Side-chain replacements in a nanobody against a BFN domain protein

The target is a BFN domain-containing protein from Coriobacteriales: MVHVVKMTLKNLIVGGGPIPSAIILQPDQEHSEDETEREQSELVLPISVGTVDAANVARATNADDHKRPATHALLVDVIDALGADLESVSITRVEGATFFATLDIRSATGEQHHIDARPSDAISAAIEADAPVLASEEVLRCAGLPDFAAVKRDEQEREAAEFHDFVESLTPDDFKAPRQN

The starting nanobody, numbered sequentially rather than by an antibody scheme: QVQLQESGGGLVQAGGSLRLSCTTSGFRNGLFILSWFRQAPGEEREFVGEISYRSDNTHYADSVKGRFTISRDNAKNTFYLQMNSLKTEDTAVYYCARGSIVIQNPGGPDYGPWGQGTQVTVSS

Structure prediction before any mutation:
């Protein structure tokens, strides 16, 4: 049986030039006396994405009143027009540095469909539809990091020191200081 | 137009408690962070804590962890900073701000708009 965890989009990191971009997901915090749930909620799930994909997610997070729907908003509108419902999106597995996602759709007849999507597209659609983002517990176990810690050394496609410094920069208090101007 | 307004500041004895409010207006649906900062005289503005607008995820500066709690009431367009076990070093002007979840690297996170600030003074 596959167990899933509800996630929120904590941050979107937009890298300049050679610096990679990443989607940072975090398990929803709940009021809980269960230590296991607290420990799991202290992890983050970093998903490396390309610059164009990062820009698409950034656009979805900005709920400005667009005069015409962006692509992912249009996708959600089409799902709705067909009488279907985007119930959730799921990050289902990871192979090396590649993450896999699905759109979890209930058709007008009640039939469920799980449509493969790039994580950036799935997350963008979830934001537009106000649908939950889910991750399998296995993905969190394999690729989750403590909010204050580096990527593990055995992930060869990542520069562990660079990623560690970046993740830590999101949590130190001096990095939350407002920009001047 | 997005606006934030702090209230609830004042004079309090060390060991006491105080609750600040930040009333928001002009927010639209979106993913962002609601943050508290403070600035003591002659010092740079310092992060205190934050809460996600759409979830209960919180994060606190080490200096206030365990003593301060952030909560929100989206129906009232308000979020709060509950300050307990106050110390004289907590004396500062406290600001609320909206934070973007989009973080430029290099460059860091963007915050704004900001409230006008509310003075908290903790006497010994």
């Amino acid at each position: 049986m596959v167990h899933v965890v509800k996630m929120t989009l904590k941050n979107l990191i937009v890298g300049g030039g050679p610096i990679p971009s990443a989607i940072i997901l975090q398990p929803d915090q709940e009021h809980s006396e269960d230590e296991t749930e607290r420990e799991q909620s202290e992890l983050v799930l970093p998903i490396s994405v390309g610059t164009v994909d990062a820009a698409n997610v950034a656009r979805a997070t900005n709920a400005d009143d667009h005069k015409r729907p962006a692509t992912h908003a249009l996708l959600v509108d089409v799902i709705d027009a067909l009488g279907a419902d985007l119930e959730s999106v799921s990050i289902t597995r990871v192979e090396g540095a590649t993450f896999f996602a699905t759109l979890d759709i209930r058709s007008a007849t009640g039939e469920q469909h799980h449509i493969d999507a790039r994580p950036s597209d799935a997350i963008s659609a979830a934001i537009e539809a106000d649908a939950p983002v889910l991750a399998s517990e296995e993905v969190l176990r394999c690729a989750g990091l403590p909010d204050f810690a580096a990527v593990k050394r055995d992930e060869q496609e990542r520069e562990a020191a660079e990623f560690h410094d970046f993740v830590e920069s999101l949590t130190p208090d001096d990095f939350k200081a407002p920009r001047q101007n | 137009q997005v606006q934030l307004q702090e209230s609830g500041g004042g004079l309090v004895q060390a060991g006491g408690s105080l609750r600040l409010s930040c009333t928001t207006s002009g927010f639209r649906n979106g993913l962002f962070i609601l943050s508290w900062f403070r600035q003591a005289p002659g010092e740079e503005r310092e992060f205190v804590g934050e809460i996600s607008y759409r979830s209960d995820n919180t994060h606190y500066a080490d200096s206030v962890k365990g003593r301060f709690t952030i909560s929100r009431d989206n129906a009232k367009n308000t979020f709060y900073l509950q300050m307990n076990s106050l110390k004289t070093e907590d004396t500062a002007v406290y600001y609320c701000a909206r934070g973007s979840i989009v973080i430029q690297n290099p460059g860091g996170p963007d915050y704004g708009p900001w409230g006008q600030g509310t003075q908290v003074t903790v006497s010994s």

The site centres on a target strand whose Leu12 and Val14 form backbone hydrogen bonds with the binder's CDR3 loop. In CDR1, binder Leu31 rests against target Leu9, Thr61 and Ile127, while CDR2 reaches target Thr8, Gln26, Gln29 and Asp130. All structures here are computed, and binding effects are predicted from them rather than measured.

The first trial, D110S/Y111N, replaces two CDR3 residues that graze target Arg179 and Pro178, respectively. Compared with the start, it produces far looser predicted binding. No reliable pose emerges, and the two effects cannot be separated.

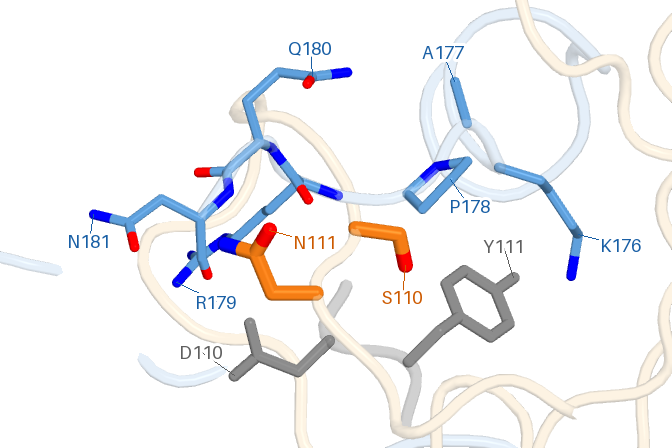
D110S/Y111N overlaid on the earlier pose near target Pro178 and Arg179, with old side chains gray, new ones orange and target residues blue. Here and below, any dashes link polar atoms that lie close in one sampled model; the text follows the consensus of the predictions, so the two can differ.

Y111T changes only the tyrosine that brushes target Pro178. Put simply, the binder is predicted to stick far less tightly. Its placement is uncertain, and so light a contact hardly explains the loss; the ring may support CDR3's shape.

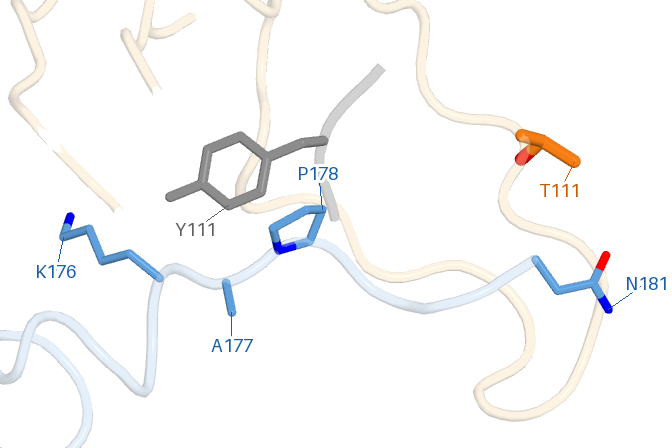
Y111T overlaid on the earlier pose near target Ala177 and Pro178.

G108W enlarges a CDR3 glycine with no steady target contact. Against the start, the variant is computed to bind more weakly. The tryptophan meets target Arg158 and Ala160, and the shifted binder gains contacts elsewhere, but these may not repay the loss of glycine's flexibility.

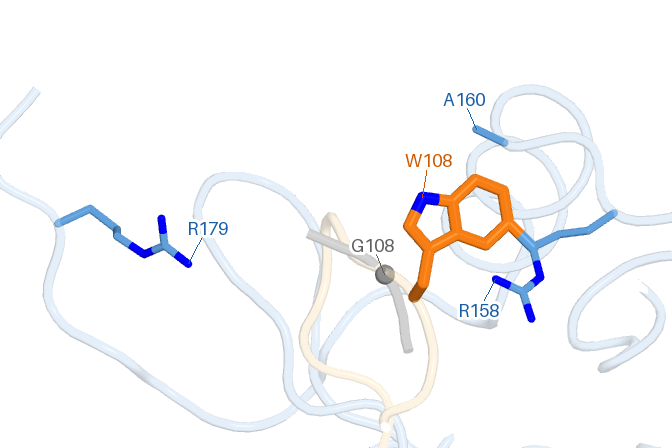
G108W with target Arg158, Ala160 and Arg179.

I103R alters a CDR3 residue that lies against target Asn11 and pairs with the backbone of Leu12 and Val14. The modelled variant is seemingly a weaker binder. Arginine keeps those contacts and adds target Ile13, so perhaps branched, uncharged isoleucine simply suits strand pairing better.

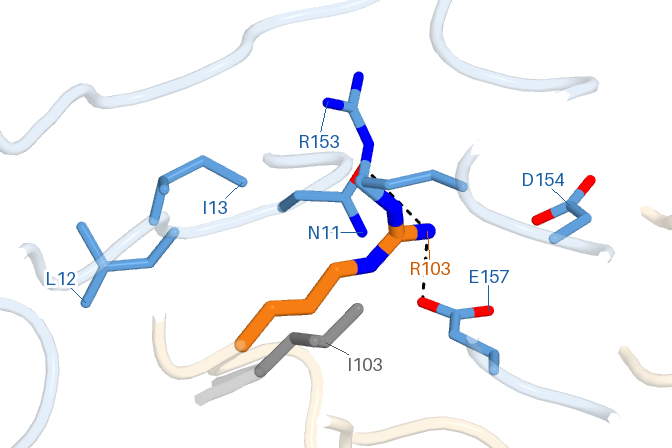
I103R near target Asn11 and Ile13, with the old binder overlaid on the new pose.

I101L reshapes a CDR3 residue that touches target Leu9, Lys10 and Thr61 and bonds to the Leu12 backbone. It produces predicted binding about equivalent to the start's and is not kept. Leucine retains the Leu9 contact and the backbone bond, which may suffice.

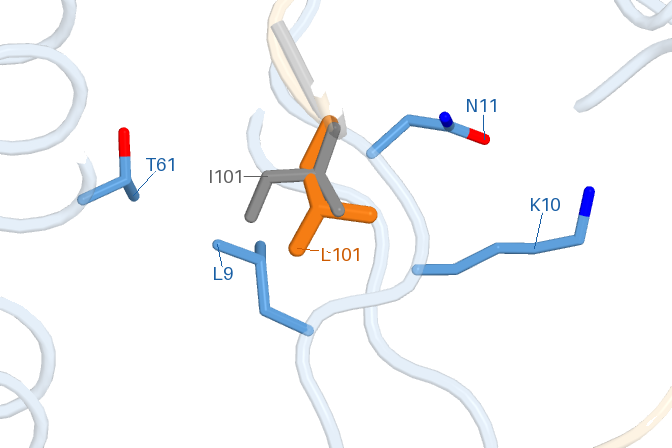
I101L with target Leu9, Lys10 and Thr61.

Q104D puts an acid where CDR3's glutamine leans on target Val14. The binder is expected to stick less tightly. There is no dependable pose, but a charge beside valine could be costly to strip of water.

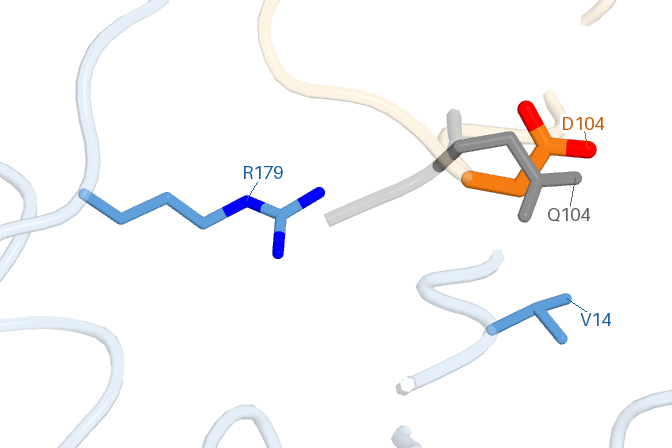
Q104D with target Val14 and Arg179.

N105S shortens a CDR3 residue that touches target Ile19 and bonds to the backbone of Val14 and Gly16. Variant and start are predicted to bind about the same, so asparagine stays. Serine preserves these contacts, plausibly because backbone bonds need no particular side chain.

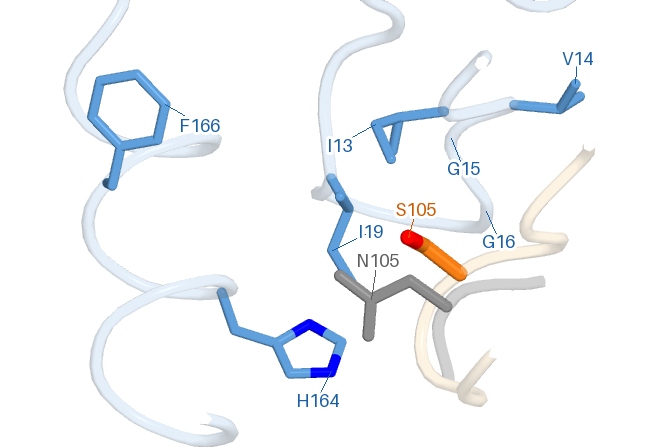
N105S with target Val14, Gly16 and Ile19.

S52I replaces a CDR2 serine that has no consistent partner on the target. Modelled in the complex, the variant is seemingly a stronger binder, and it becomes the best design so far. Isoleucine settles against target Thr8 and Lys10, probably covering their nonpolar portions. The pose shifts, and binder Asn105 loses its bond to target Val14.

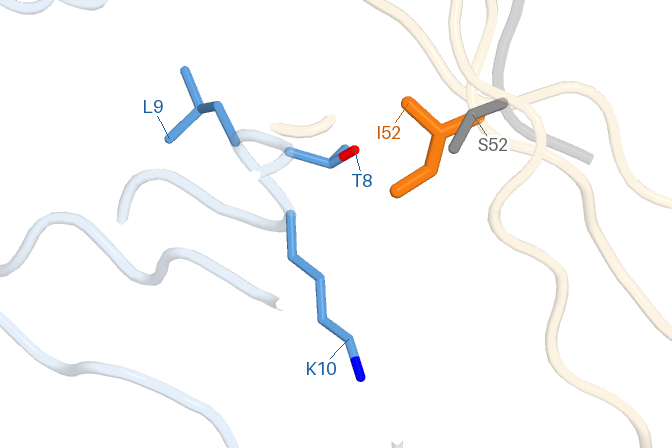
S52I with target Thr8, Leu9 and Lys10.

With Ile52 carried forward, R28T replaces a CDR1 arginine that skims target Ala63. Compared with the best design so far, it produces far looser predicted binding. No convincing pose results. That faint contact explains little, though arginine might matter through charge or loop shape.

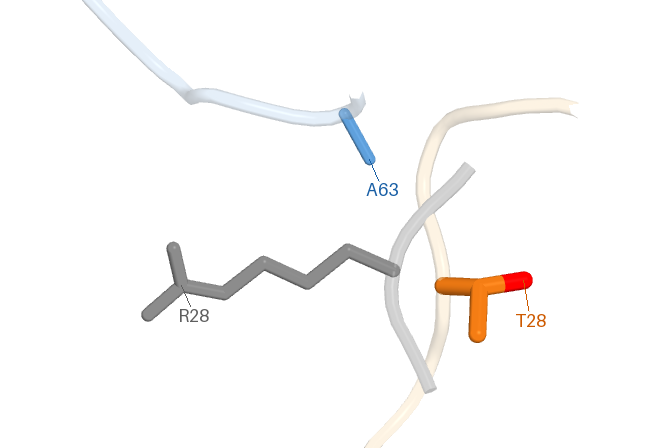
R28T overlaid on the earlier pose near target Ala63.

R28K/N105F changes the same arginine along with the asparagine resting on target Ile19. The pair is predicted to make the binder stick far less tightly. Without a trustworthy pose the cause is unclear, although the preceding trial casts suspicion on losing Arg28.

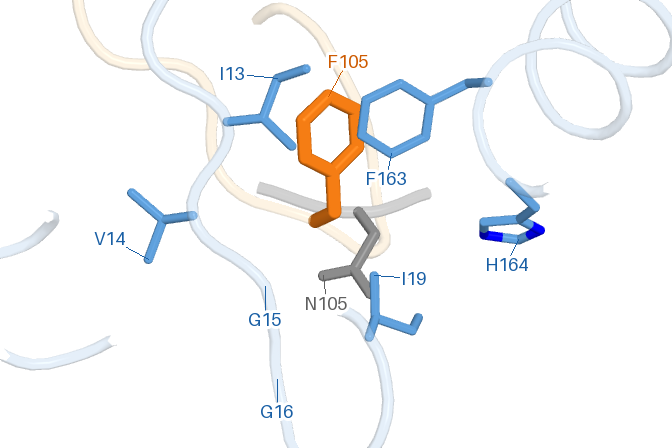
N105F overlaid on the earlier pose near target Ile19, Phe163 and His164.

I52D swaps the isoleucine against target Thr8 and Lys10 for aspartate. Versus the best design so far, the variant is computed to bind more weakly. Aspartate finds no steady contact despite the nearby lysine, even as CDR3 gains backbone bonds. Position 52 appears to benefit more from nonpolar packing than from opposite charge.

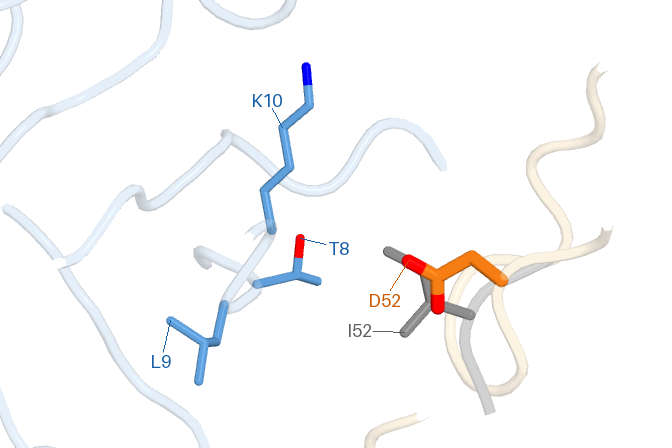
I52D with target Thr8, Leu9 and Lys10.

R28A/I103N removes the arginine near target Ala63 and the strand-pairing isoleucine on target Asn11. In the model, this is seemingly a far weaker binder. Its pose is unresolved, and either replacement could contribute, since both positions suffer when changed alone.

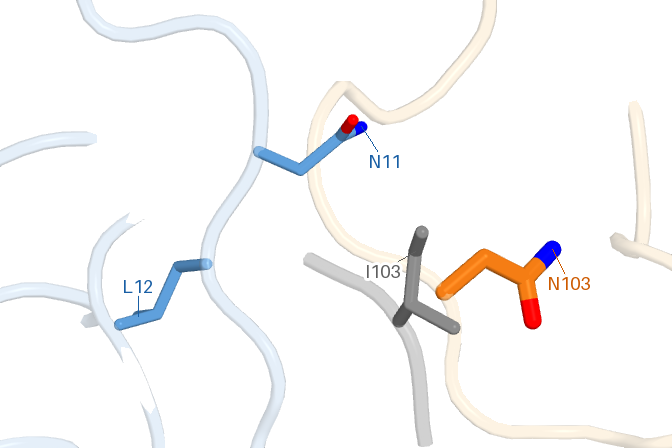
I103N overlaid on the earlier pose near target Asn11 and Leu12.

I101T places a smaller, polar side chain where isoleucine meets target Leu9 and Thr61. It produces far looser predicted binding, with no reliable pose. Threonine keeps isoleucine's branching, whereas the tolerated leucine keeps its size and hydrophobicity, suggesting that nonpolar bulk matters most here.

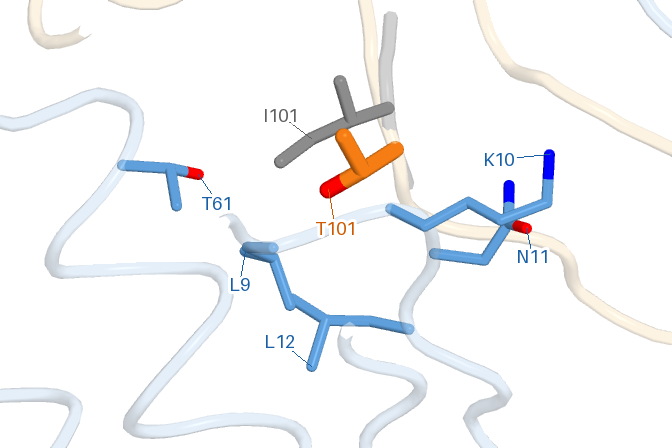
I101T with target Leu9, Leu12 and Thr61.

I52L/N57T alters the isoleucine on target Thr8 and Lys10, plus a CDR2 asparagine that hydrogen-bonds to target Gln26 and the backbone of Pro27 and Gln29. The binder is expected to stick less tightly. Leucine only grazes Thr8, and threonine loses those hydrogen bonds. Both seem to fit less well, but their shares are unknown.

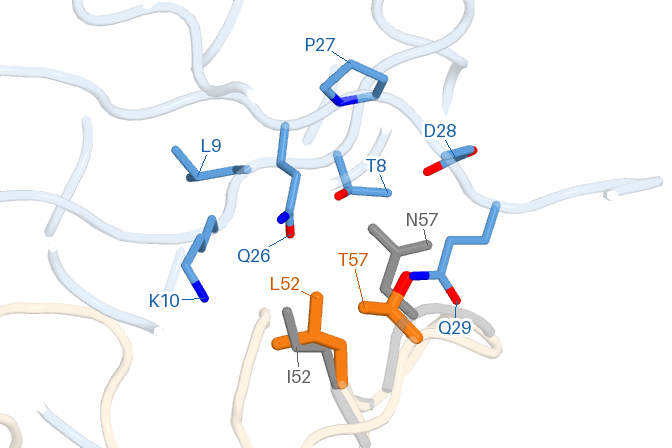
I52L/N57T with target Thr8, Lys10, Gln26 and Gln29.

H59F/N105Y replaces a CDR2 histidine touching target Ala150 and the asparagine on target Ile19. The variant is predicted to bind tighter than the best design so far, and both replacements are carried forward. Binder Phe59 spreads across target Ala149, Ala150 and Arg153. Binder Tyr105 nestles among target Ile19, Phe163, His164 and Val167, hydrogen-bonding to His164 and restoring the backbone bond to Val14. Both rings probably bury more helix surface, though neither is tested alone.

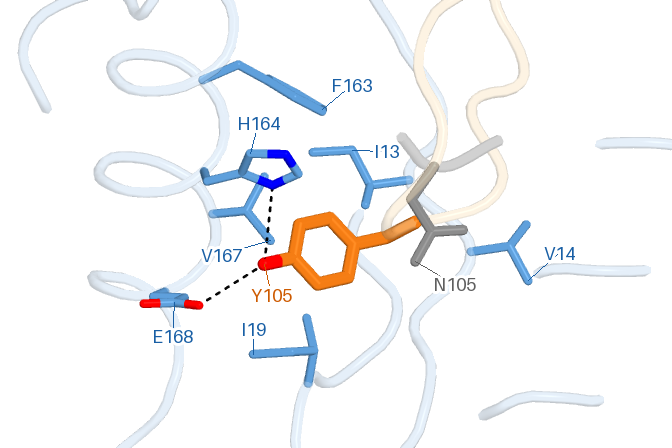
N105Y with target Ile19, Phe163, His164 and Val167.

L31S/Q104V changes the leucine against target Leu9, Thr61 and Ile127 and the glutamine on target Val14. The modelled variant is seemingly a far weaker binder than the best design so far. Serine retains only Thr61, and valine scarcely reaches Val14. Uncovering the hydrophobic patch is a plausible cause, but the shorter residue at 104 may contribute.

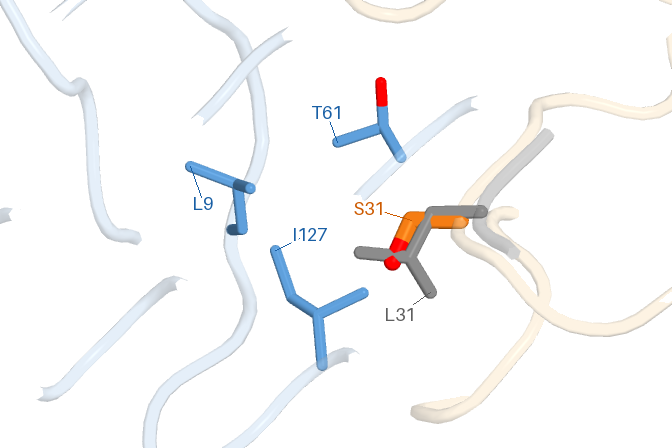
L31S with target Leu9, Thr61 and Ile127.

R28K/Y105D replaces the arginine, now brushing target Asp65, and the tyrosine lodged by target Phe163 and His164. Together they produce far looser predicted binding, and the binder cannot be placed reliably. Aspartate probably suits that largely nonpolar patch poorly, but losing Arg28 could also be responsible.

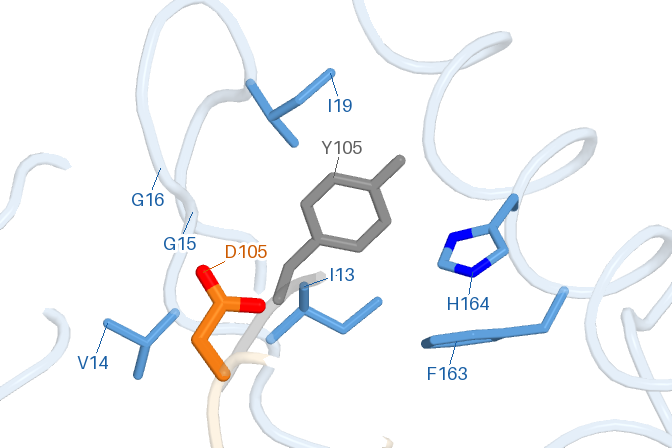
Y105D overlaid on the earlier pose near target Ile19, Phe163 and His164.

The best design overall carries S52I/H59F/N105Y and is predicted to bind far better than the start, with moderate confidence in its modelled interface.

Its sequence: QVQLQESGGGLVQAGGSLRLSCTTSGFRNGLFILSWFRQAPGEEREFVGEIIYRSDNTFYADSVKGRFTISRDNAKNTFYLQMNSLKTEDTAVYYCARGSIVIQYPGGPDYGPWGQGTQVTVSS

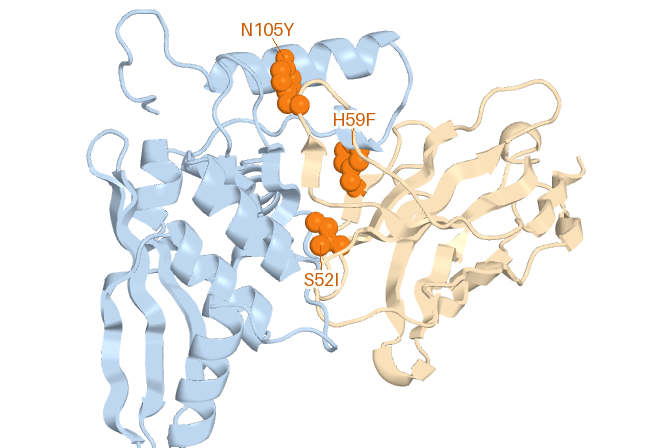
The whole final complex, with the target pale blue, the binder pale orange and the S52I/H59F/N105Y side chains as orange spheres.

The predictions favor a binder that pairs its CDR3 backbone with the target strand at Leu12 and Val14 and surrounds that pairing with nonpolar packing. On the binder, that means leucine at 31, isoleucine at 52 and 103, and isoleucine or leucine at 101. Phe59 and Tyr105, supported only as a pair, extend the packing onto the target's helices. Binder Asn57 supplies hydrogen bonds, while Glu50 and Arg54, both untested, form salt bridges to target Arg153 and Asp130, respectively.

The predictions also favor keeping binder Gln104, Arg28, Gly108 and Tyr111, although the last three make little or no contact. They argue against small polar or charged side chains at the nonpolar positions, an acid at 104, and bulk at 108, even when it adds contacts.